# Nanobody substitutions against uridine kinase

The target is uridine kinase from Nocardiaceae.

Target sequence: MIAFRPVAPDGLIELVATRAASAPDVRVVAISGADAADPVEFAERVAARLRLSGRPAAVVSLHDYVRPASLRFEHGHRDDYSYRHGWFDYPALLREVVTALRERRQWLPRLWDEAADRSARASVVEAGPGQVLLIAGPMLHGRGLDPDVVVQLTLSRGALERRTRPENLWTIDPLLAHDAAIDAPADIVVRYDHPDRPAISAGP

Starting nanobody, numbered sequentially along its chain: QVQLQESGGGLVQAGGSLRLSCAASGSISSSDIMGWYRQAPGKQREFVAISYEDILLYAGSVKGRFTISRDNAKNTVYLQMNSLEPEDTAVYYCNVKKDFRDYWGQGTQVTVSA

Predicted starting complex, target first:
Amino acid sequence: MIAFRPVAPDGLIELVATRAASAPDVRVVAISGADAADPVEFAERVAARLRLSGRPAAVVSLHDYVRPASLRFEHGHRDDYSYRHGWFDYPALLREVVTALRERRQWLPRLWDEAADRSARASVVEAGPGQVLLIAGPMLHGRGLDPDVVVQLTLSRGALERRTRPENLWTIDPLLAHDAAIDAPADIVVRYDHPDRPAISAGP
Amino acid sequence: QVQLQESGGGLVQAGGSLRLSCAASGSISSSDIMGWYRQAPGKQREFVAISYEDILLYAGSVKGRFTISRDNAKNTVYLQMNSLEPEDTAVYYCNVKKDFRDYWGQGTQVTVSA
């Protein structure tokens, strides 16, 4: 049985930042969570804390790594399989962010402009010493990205229903199906139904 | 303001043990993070261990050999270092994280001879 312990919201940020910075070399941290958990905002708070300690840190949003609309909408605009398997370009994240950071000390911060449905035309960014990259977005856990730390922001179905915009309620089932298929726990699991009262379980 | 006083460093043979202590003065609560970092000559300061209430985290290189503990009544954090190796030779720094600020001690030298 995994025991969850309540933590203050600021303490949660401190713990994740400490884990992210636990080695001096470049680091990749996956902040996996449904959009309703606001994983990008969470990652930005962690990055800000890391910078206060003098550690270079930046966030990469999965919403800058969506596939083109022609691929996402091939089987309709609300297809569960497409959302789970064909919406976000996880192979491009591995190549342009994770591998690029580790091998070339650089990364591409944005691949695709979702609104314009075209290349983001972003420039590659050079890493600082010990650069931390926080990749944030849905269903990151279990994608073969080989992150140094995985943080899972977990919402119950009820919290997903309350916090998901009505036009996106169809995404709840594929999100839960992905989470149910993962057989390895994240390094830090967060019960995040109420962001002002989070609880964590850390380590296997 | 937080002030930190480390003690317990020294010279020890490989396989031996040392216990470090760090007393914090000033306004510290049990919800503030206390911990240990170390810096070997020519290397960057690296994480060793932290204590946040009953949550303990360790660097992979020390897990199973080092134990962090905390006496909240005395605002003191300890590092029990067992099975010491020459690679553990470093200046060990006490750290407190409070209100998103880092407070550091002056450090205590640990030297592990072969």

None of these binders has been made or tested, so every structure and binding effect is a computed prediction.

## CDR2 and CDR3 side chains

Does p.Tyr58Leu make the binder hold the target more tightly or more loosely? Tyr58, in the binder's CDR2, has no steady contact with the target. Much more loosely, the prediction says, so the starting design remains the parent sequence, the best so far and the basis for the next step. The variant has no reliable placement on the target. Contacts do not explain this loss, though the ring may support the binder's own structure.

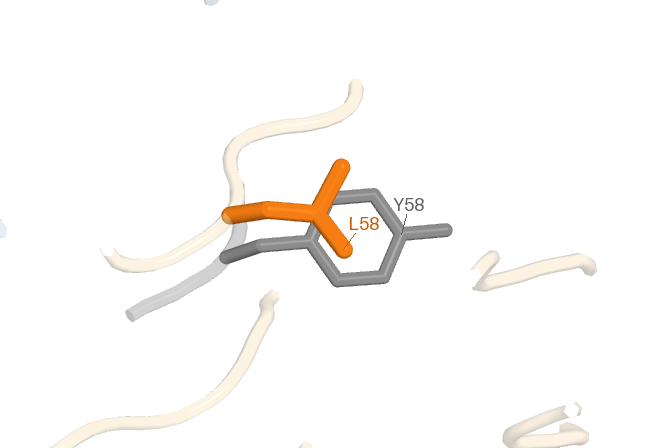
The p.Tyr58Leu site, with the old side chain gray and the new one orange; target residues, blue in the close-ups, are too distant to appear here. Here and below, any dashes link polar atoms that lie close in one sampled model; a bond that most other predictions lack is treated as absent in the text.

Is the binder improved by combining p.Leu57Tyr, p.Phe100Leu, p.Arg101Ser and p.Asp102Ser? In CDR2, Leu57 grazes the target's Leu15 and Arg19. In CDR3, Phe100 rests against target Asp10, Ile13, Glu14 and Arg49, Arg101 brushes Arg49, and Asp102 forms a salt bridge with Arg49 and a hydrogen bond with Ser53. It appears not: predicted binding worsens sharply, and all four are dropped. No convincing complex emerges, and this step alone cannot say which substitution is responsible.

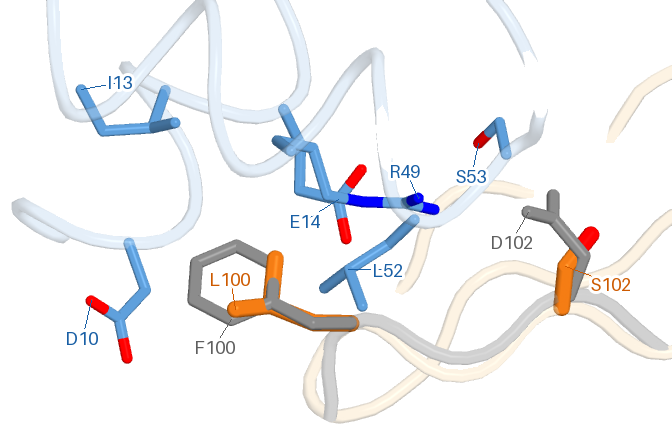
Substitutions p.Phe100Leu and p.Asp102Ser, laid onto the parent's pose near target Asp10, Ile13, Glu14, Arg49, Leu52 and Ser53.

Is complex formation favored or disfavored by p.Asp102Ser alone? The binder's Asp102 pairs with target Arg49 and hydrogen-bonds to Ser53. Strongly disfavored in the model, so aspartate stays. The binding position becomes uncertain, probably because a short, neutral serine cannot replace the charge pairing in this pose. This substitution could by itself account for the previous result, although that does not clear the other three.

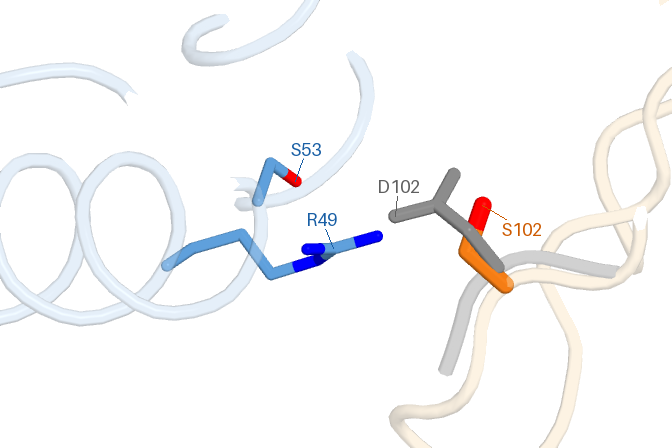
Substitution p.Asp102Ser, laid onto the parent's pose beside target Arg49 and Ser53.

## The target surface around Leu15

Is p.Tyr52His beneficial, detrimental or neutral? The binder's Tyr52, in CDR2, lies against target Val7, Gly11 and Leu15. It is predicted to be detrimental and is not kept. The model cannot place the variant with confidence. Glycine has no side chain and leaves room for a ring on the helix surface, which the smaller, more polar histidine probably covers less well.

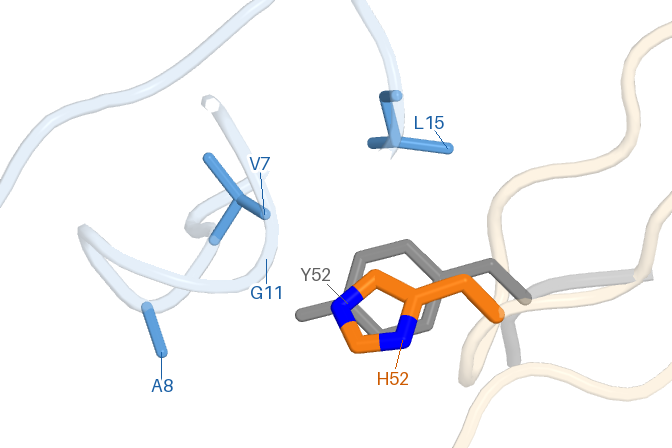
Substitution p.Tyr52His beside target Val7, Ala8, Gly11 and Leu15.

Would binding suffer with p.Ile33Val? Ile33, in the binder's CDR1, leans on target Glu14. Yes, predicted binding weakens, and the parent sequence stands. No dependable pose is found. Valine keeps the branched, nonpolar character but has one carbon fewer, so the full reach of isoleucine may be needed to meet the helix.

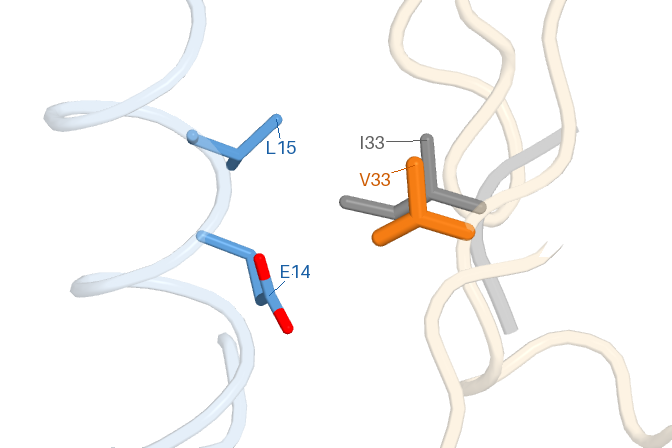
Substitution p.Ile33Val near target Glu14 and Leu15.

Does p.Ile50Phe tighten or loosen binding? The binder's Ile50, in CDR2, sits against Thr18 on the same target helix. Binding is predicted to be far looser, so isoleucine is retained. The variant finds no clear position on the target. Both residues are hydrophobic, which points to shape: a broad, rigid ring may not fit the space that isoleucine fills.

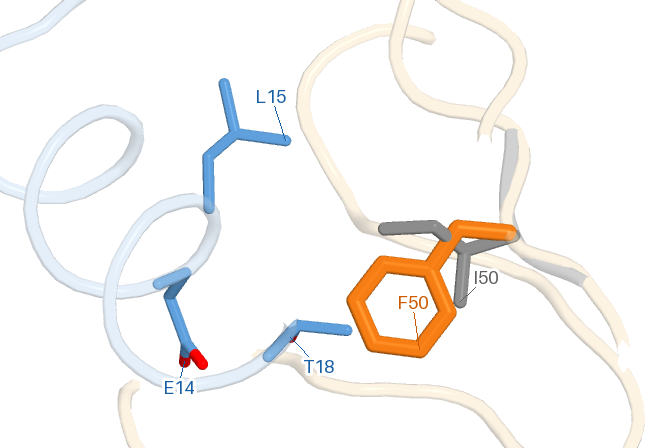
Substitution p.Ile50Phe, laid onto the parent's pose by target Glu14, Leu15 and Thr18.

Is the binder improved by p.Tyr52Gln? This step returns to the CDR2 tyrosine covering target Val7, Gly11 and Leu15. It appears not; computed binding falls steeply, and the substitution is discarded. The modelled complex is again unreliable. A flexible, polar glutamine offers no flat face to this nonpolar patch, which may be why it fares worse than histidine.

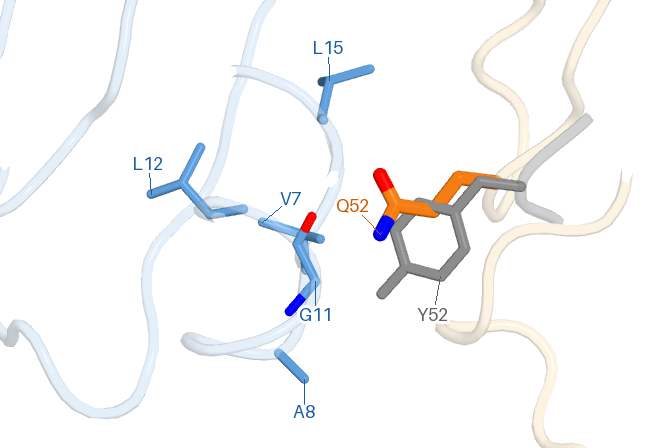
Substitution p.Tyr52Gln among target Val7, Ala8, Gly11, Leu12 and Leu15.

Is complex formation favored or disfavored by p.Ile55Thr? Ile55, in the binder's CDR2, touches both helical Leu15 and strand residue Ile200 of the target. The prediction strongly disfavors it, and Ile55 stays. No binding arrangement can be trusted. Threonine is also branched, but it is shorter and would bring a hydroxyl between two greasy side chains, probably giving up hydrophobic packing for little return.

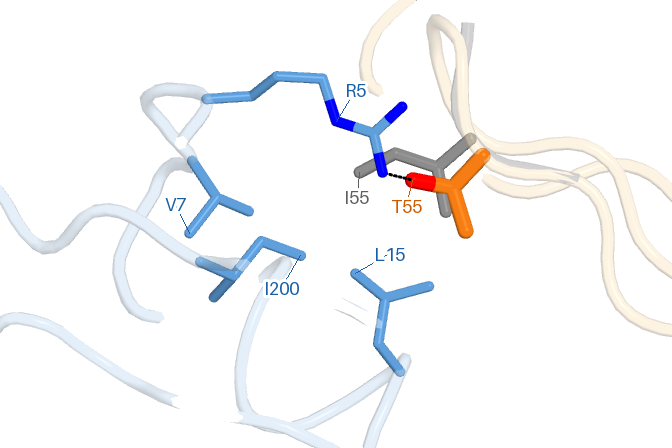
Substitution p.Ile55Thr near target Arg5, Val7, Leu15 and Ile200.

## The loops facing Arg5 and Arg49

Taken together, are p.Glu53Gly, p.Asp54Asn, p.Asp99Gly and p.Phe100Leu beneficial, detrimental or neutral? The binder's Glu53 (CDR2) and Asp99 (CDR3) have no lasting target contacts. Its Asp54 lies against target Arg5 and forms a salt bridge with it, while Phe100 covers target Asp10, Ile13, Glu14 and Arg49. The set is predicted to be beneficial, and this variant becomes the parent sequence.

The binder shifts on the target. Gly53 still makes no steady contact, Asn54 only skims Arg5, Gly99 hydrogen-bonds to Arg49 through its backbone, and Leu100 meets target Leu52. In the binder's framework, Tyr37 gains contact with target Ser22, and Phe47 moves from Thr18 and Ser22 to Arg19. Binder Leu56 gains a backbone-to-backbone hydrogen bond with target Gly203, while Asp102 loses its salt bridge to Arg49.

The glycines may let the loops settle differently, but no single substitution can take the credit. Notice that p.Phe100Leu also belonged to a losing combination, and that the Asp102 salt bridge, apparently valuable before, is dispensable in this pose.

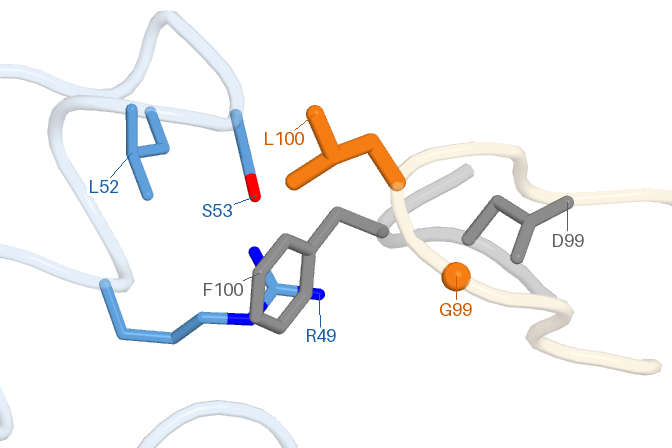
Substitutions p.Phe100Leu and p.Asp99Gly near target Arg49, Leu52 and Ser53, with the old binder laid onto the new pose.

Would binding suffer with p.Leu100Trp? In the new parent sequence, CDR3's Leu100 nestles against target Leu52. Yes, predicted binding suffers greatly, so leucine stays. The variant lacks a credible pose. The earlier arrangement accommodated phenylalanine, but the shifted loop may have no room for the still larger tryptophan.

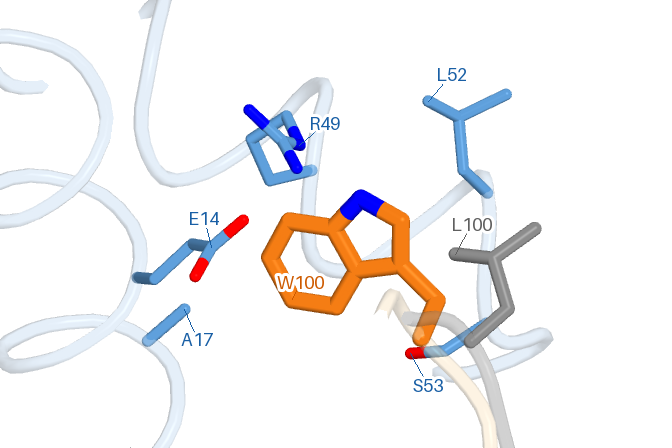
Substitution p.Leu100Trp near target Glu14, Ala17, Arg49, Leu52 and Ser53.

Does p.Tyr52Trp give tighter or looser binding? The binder's Tyr52 still contacts target Val7, Gly11 and Leu15. Far looser, according to the model, and the parent sequence is unchanged. Its placement on the target becomes doubtful. Alongside histidine and glutamine, this suggests that the patch wants the size and shape of tyrosine, and that aromatic character alone is not enough.

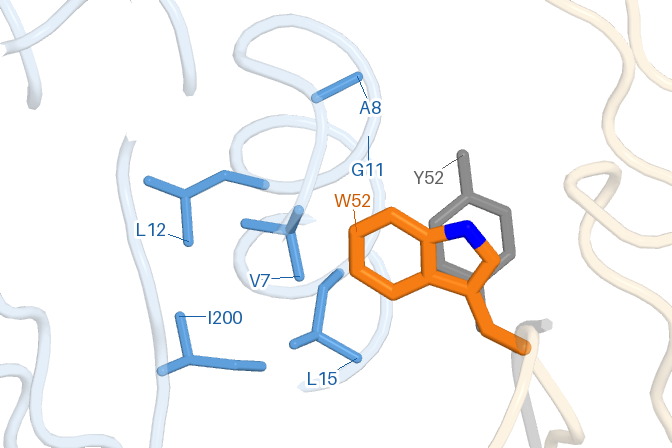
Substitution p.Tyr52Trp among target Val7, Ala8, Gly11, Leu12, Leu15 and Ile200.

Is the binder improved by p.Ile33Asn, p.Ile55Tyr, p.Lys97Arg and p.Leu100Glu together? Its Ile33 touches target Glu14, and Ile55 now reaches Arg5, Val7, Leu15, Ile200 and Ala202. In CDR3, Lys97 sits near the similarly charged target Arg49, and Leu100 rests on Leu52. It appears not: predicted binding is much weaker, and none is carried forward. No well-defined complex results. Three nonpolar contact residues become more polar or bulkier while the like charges remain, so several causes are plausible.

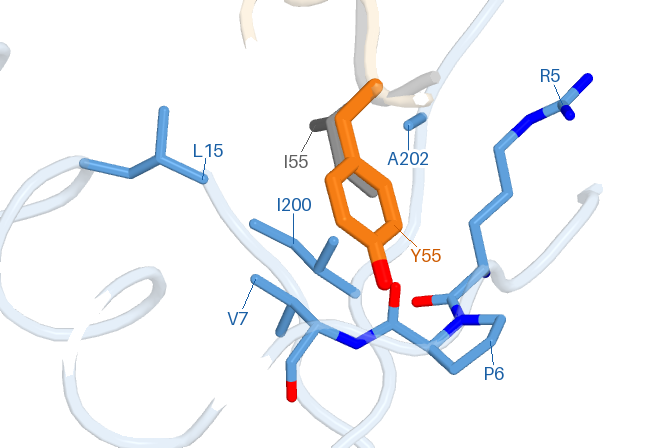
Substitution p.Ile55Tyr, laid onto the parent's pose near target Arg5, Pro6, Val7, Leu15, Ile200 and Ala202.

## The rim and the helix around Thr18

Is complex formation favored or disfavored by p.Ser31Thr? Ser31, in the binder's CDR1, makes no steady contact with the target. Favored, in the prediction, and the variant becomes the parent sequence. Thr31 has no steady contact either, so the interface offers no direct explanation. Its extra methyl group might steady the loop.

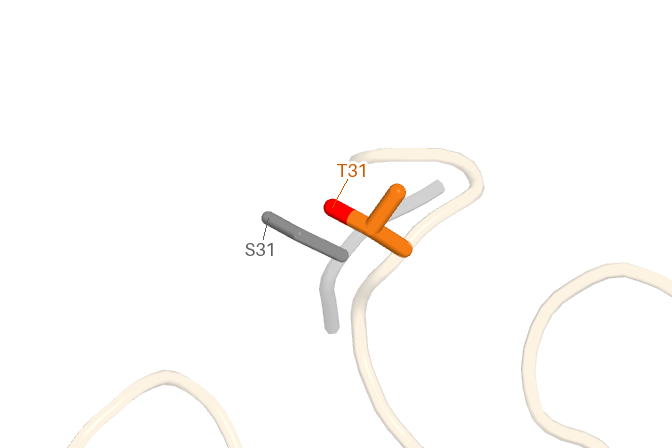
The p.Ser31Thr site, with no target residue near enough to be drawn.

Is p.Lys97Asn beneficial, detrimental or neutral? In the current parent sequence, the binder's Lys97 lies against target Thr18. It is predicted to be highly detrimental, so lysine is kept. The model settles on no reliable pose. Removing a positive charge near target Arg49 might look helpful, but the long carbon chain of lysine probably supplies packing that asparagine cannot.

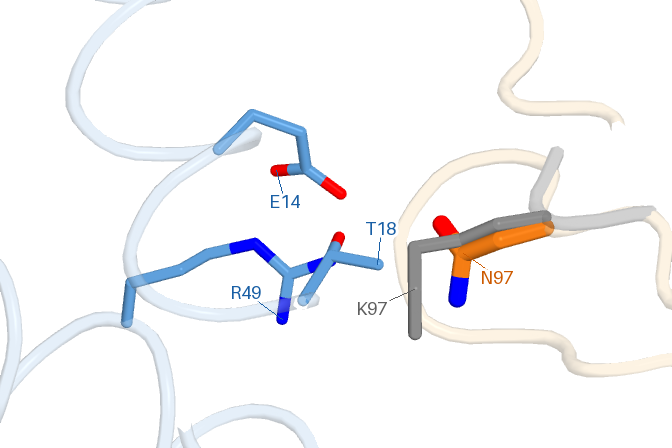
Substitution p.Lys97Asn, laid onto the parent's pose near target Glu14, Thr18 and Arg49.

Would binding suffer with p.Ile50Val? The binder's Ile50 now rests against target Arg19. Yes, modelled binding drops heavily, and the substitution is set aside. The variant cannot be positioned convincingly. Since the larger phenylalanine also lost in the earlier pose, this site seems to need a close fit, which valine may be too short to provide.

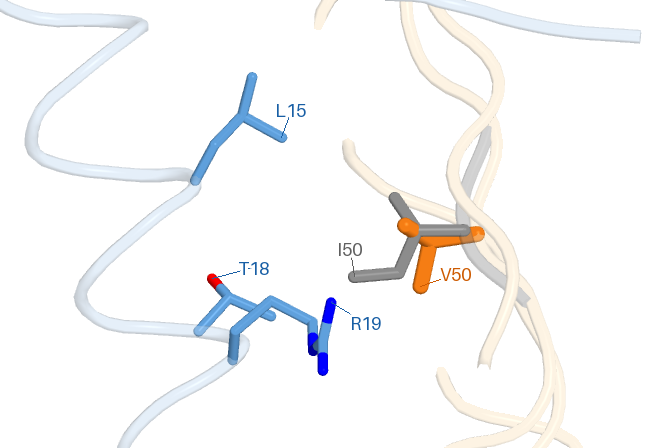
Substitution p.Ile50Val, laid onto the parent's pose by target Leu15, Thr18 and Arg19.

Does p.Leu56Phe make binding tighter or looser? Leu56, in the binder's CDR2, shares a backbone-to-backbone hydrogen bond with target Gly203. Tighter, the model predicts, and this variant becomes the parent sequence. Phe56 keeps the bond, which needs no particular side chain. Elsewhere, the binder's framework residue Gln44 gains contact with target Pro24, and Tyr52 firms up its contact with Val7. The ring adds no steady contact itself, so it may help indirectly by adjusting how the binder sits.

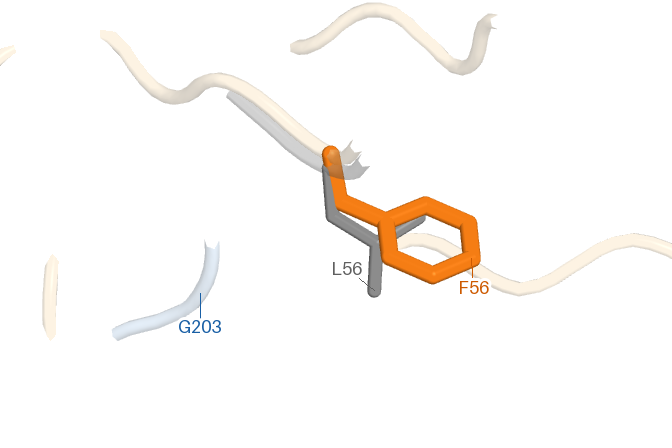
Substitution p.Leu56Phe beside target Gly203.

Is the binder improved by p.Ile33His? Its Ile33 now spans target Glu14, Leu15 and Thr18. It appears not; predicted binding deteriorates badly, and isoleucine stays. No trustworthy pose remains. A flat, polar ring probably matches this helix surface poorly, and the earlier loss with valine likewise suggests that isoleucine's shape matters.

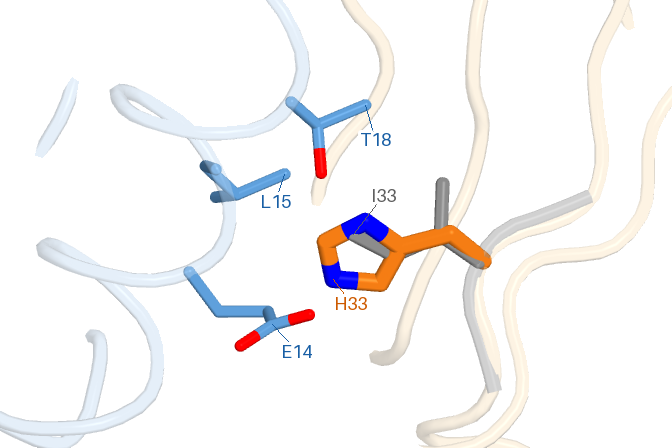
Substitution p.Ile33His, laid onto the parent's pose against target Glu14, Leu15 and Thr18.

## What the target wants from a binder

The best design carries p.Ser31Thr, p.Glu53Gly, p.Asp54Asn, p.Leu56Phe, p.Asp99Gly and p.Phe100Leu. It is predicted to bind far better than the starting nanobody, and its interface is modelled with confidence.

Final sequence: QVQLQESGGGLVQAGGSLRLSCAASGSISSTDIMGWYRQAPGKQREFVAISYGNIFLYAGSVKGRFTISRDNAKNTVYLQMNSLEPEDTAVYYCNVKKGLRDYWGQGTQVTVSA

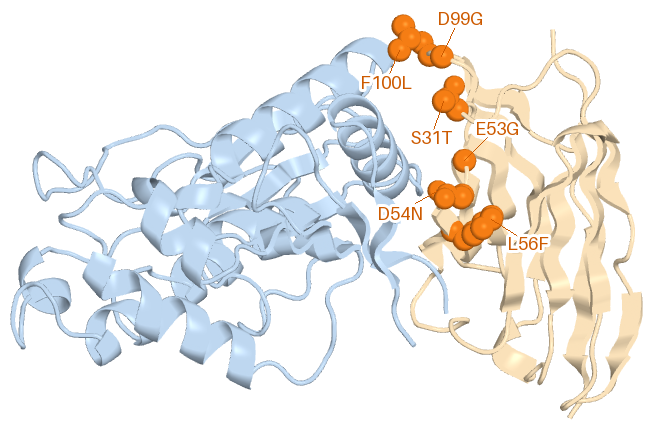
The whole final complex, with the target pale blue, the binder pale orange and the side chains that differ from the start as orange spheres.

The predictions favor closely fitted, largely nonpolar side chains around the target's Leu15. Binder position 33 wants isoleucine against Glu14, Leu15 and Thr18, position 52 tyrosine over Val7, Gly11 and Leu15, and position 55 isoleucine among Arg5, Val7, Leu15 and Ile200. Isoleucine is also preferred at position 50, although it has no steady target contact in the final model. In CDR3, the long Lys97 suits target Thr18 despite nearby Arg49, and the moderately sized Leu100 suits Leu52.

Around this core, hydrogen bonds involving backbone atoms link binder Asn54 to target Arg5, Phe56 to Gly203, Gly99 to Arg49 and Gln44 to Asp25. Binder Leu57 lies on target Ile188 and Ile200, and Tyr58 on Gly203. The framework adds Tyr37 against target Ser22, Phe47 against Arg19, and Gln44 against Ala23 and Pro24.

The predictions argue against shortening, enlarging or adding polarity to the fitted side chains, and against simply deleting a salt bridge that the current pose uses. They favor exploring loop positions whose side chains make little direct contact, though the loss with p.Tyr58Leu shows that even these need checking.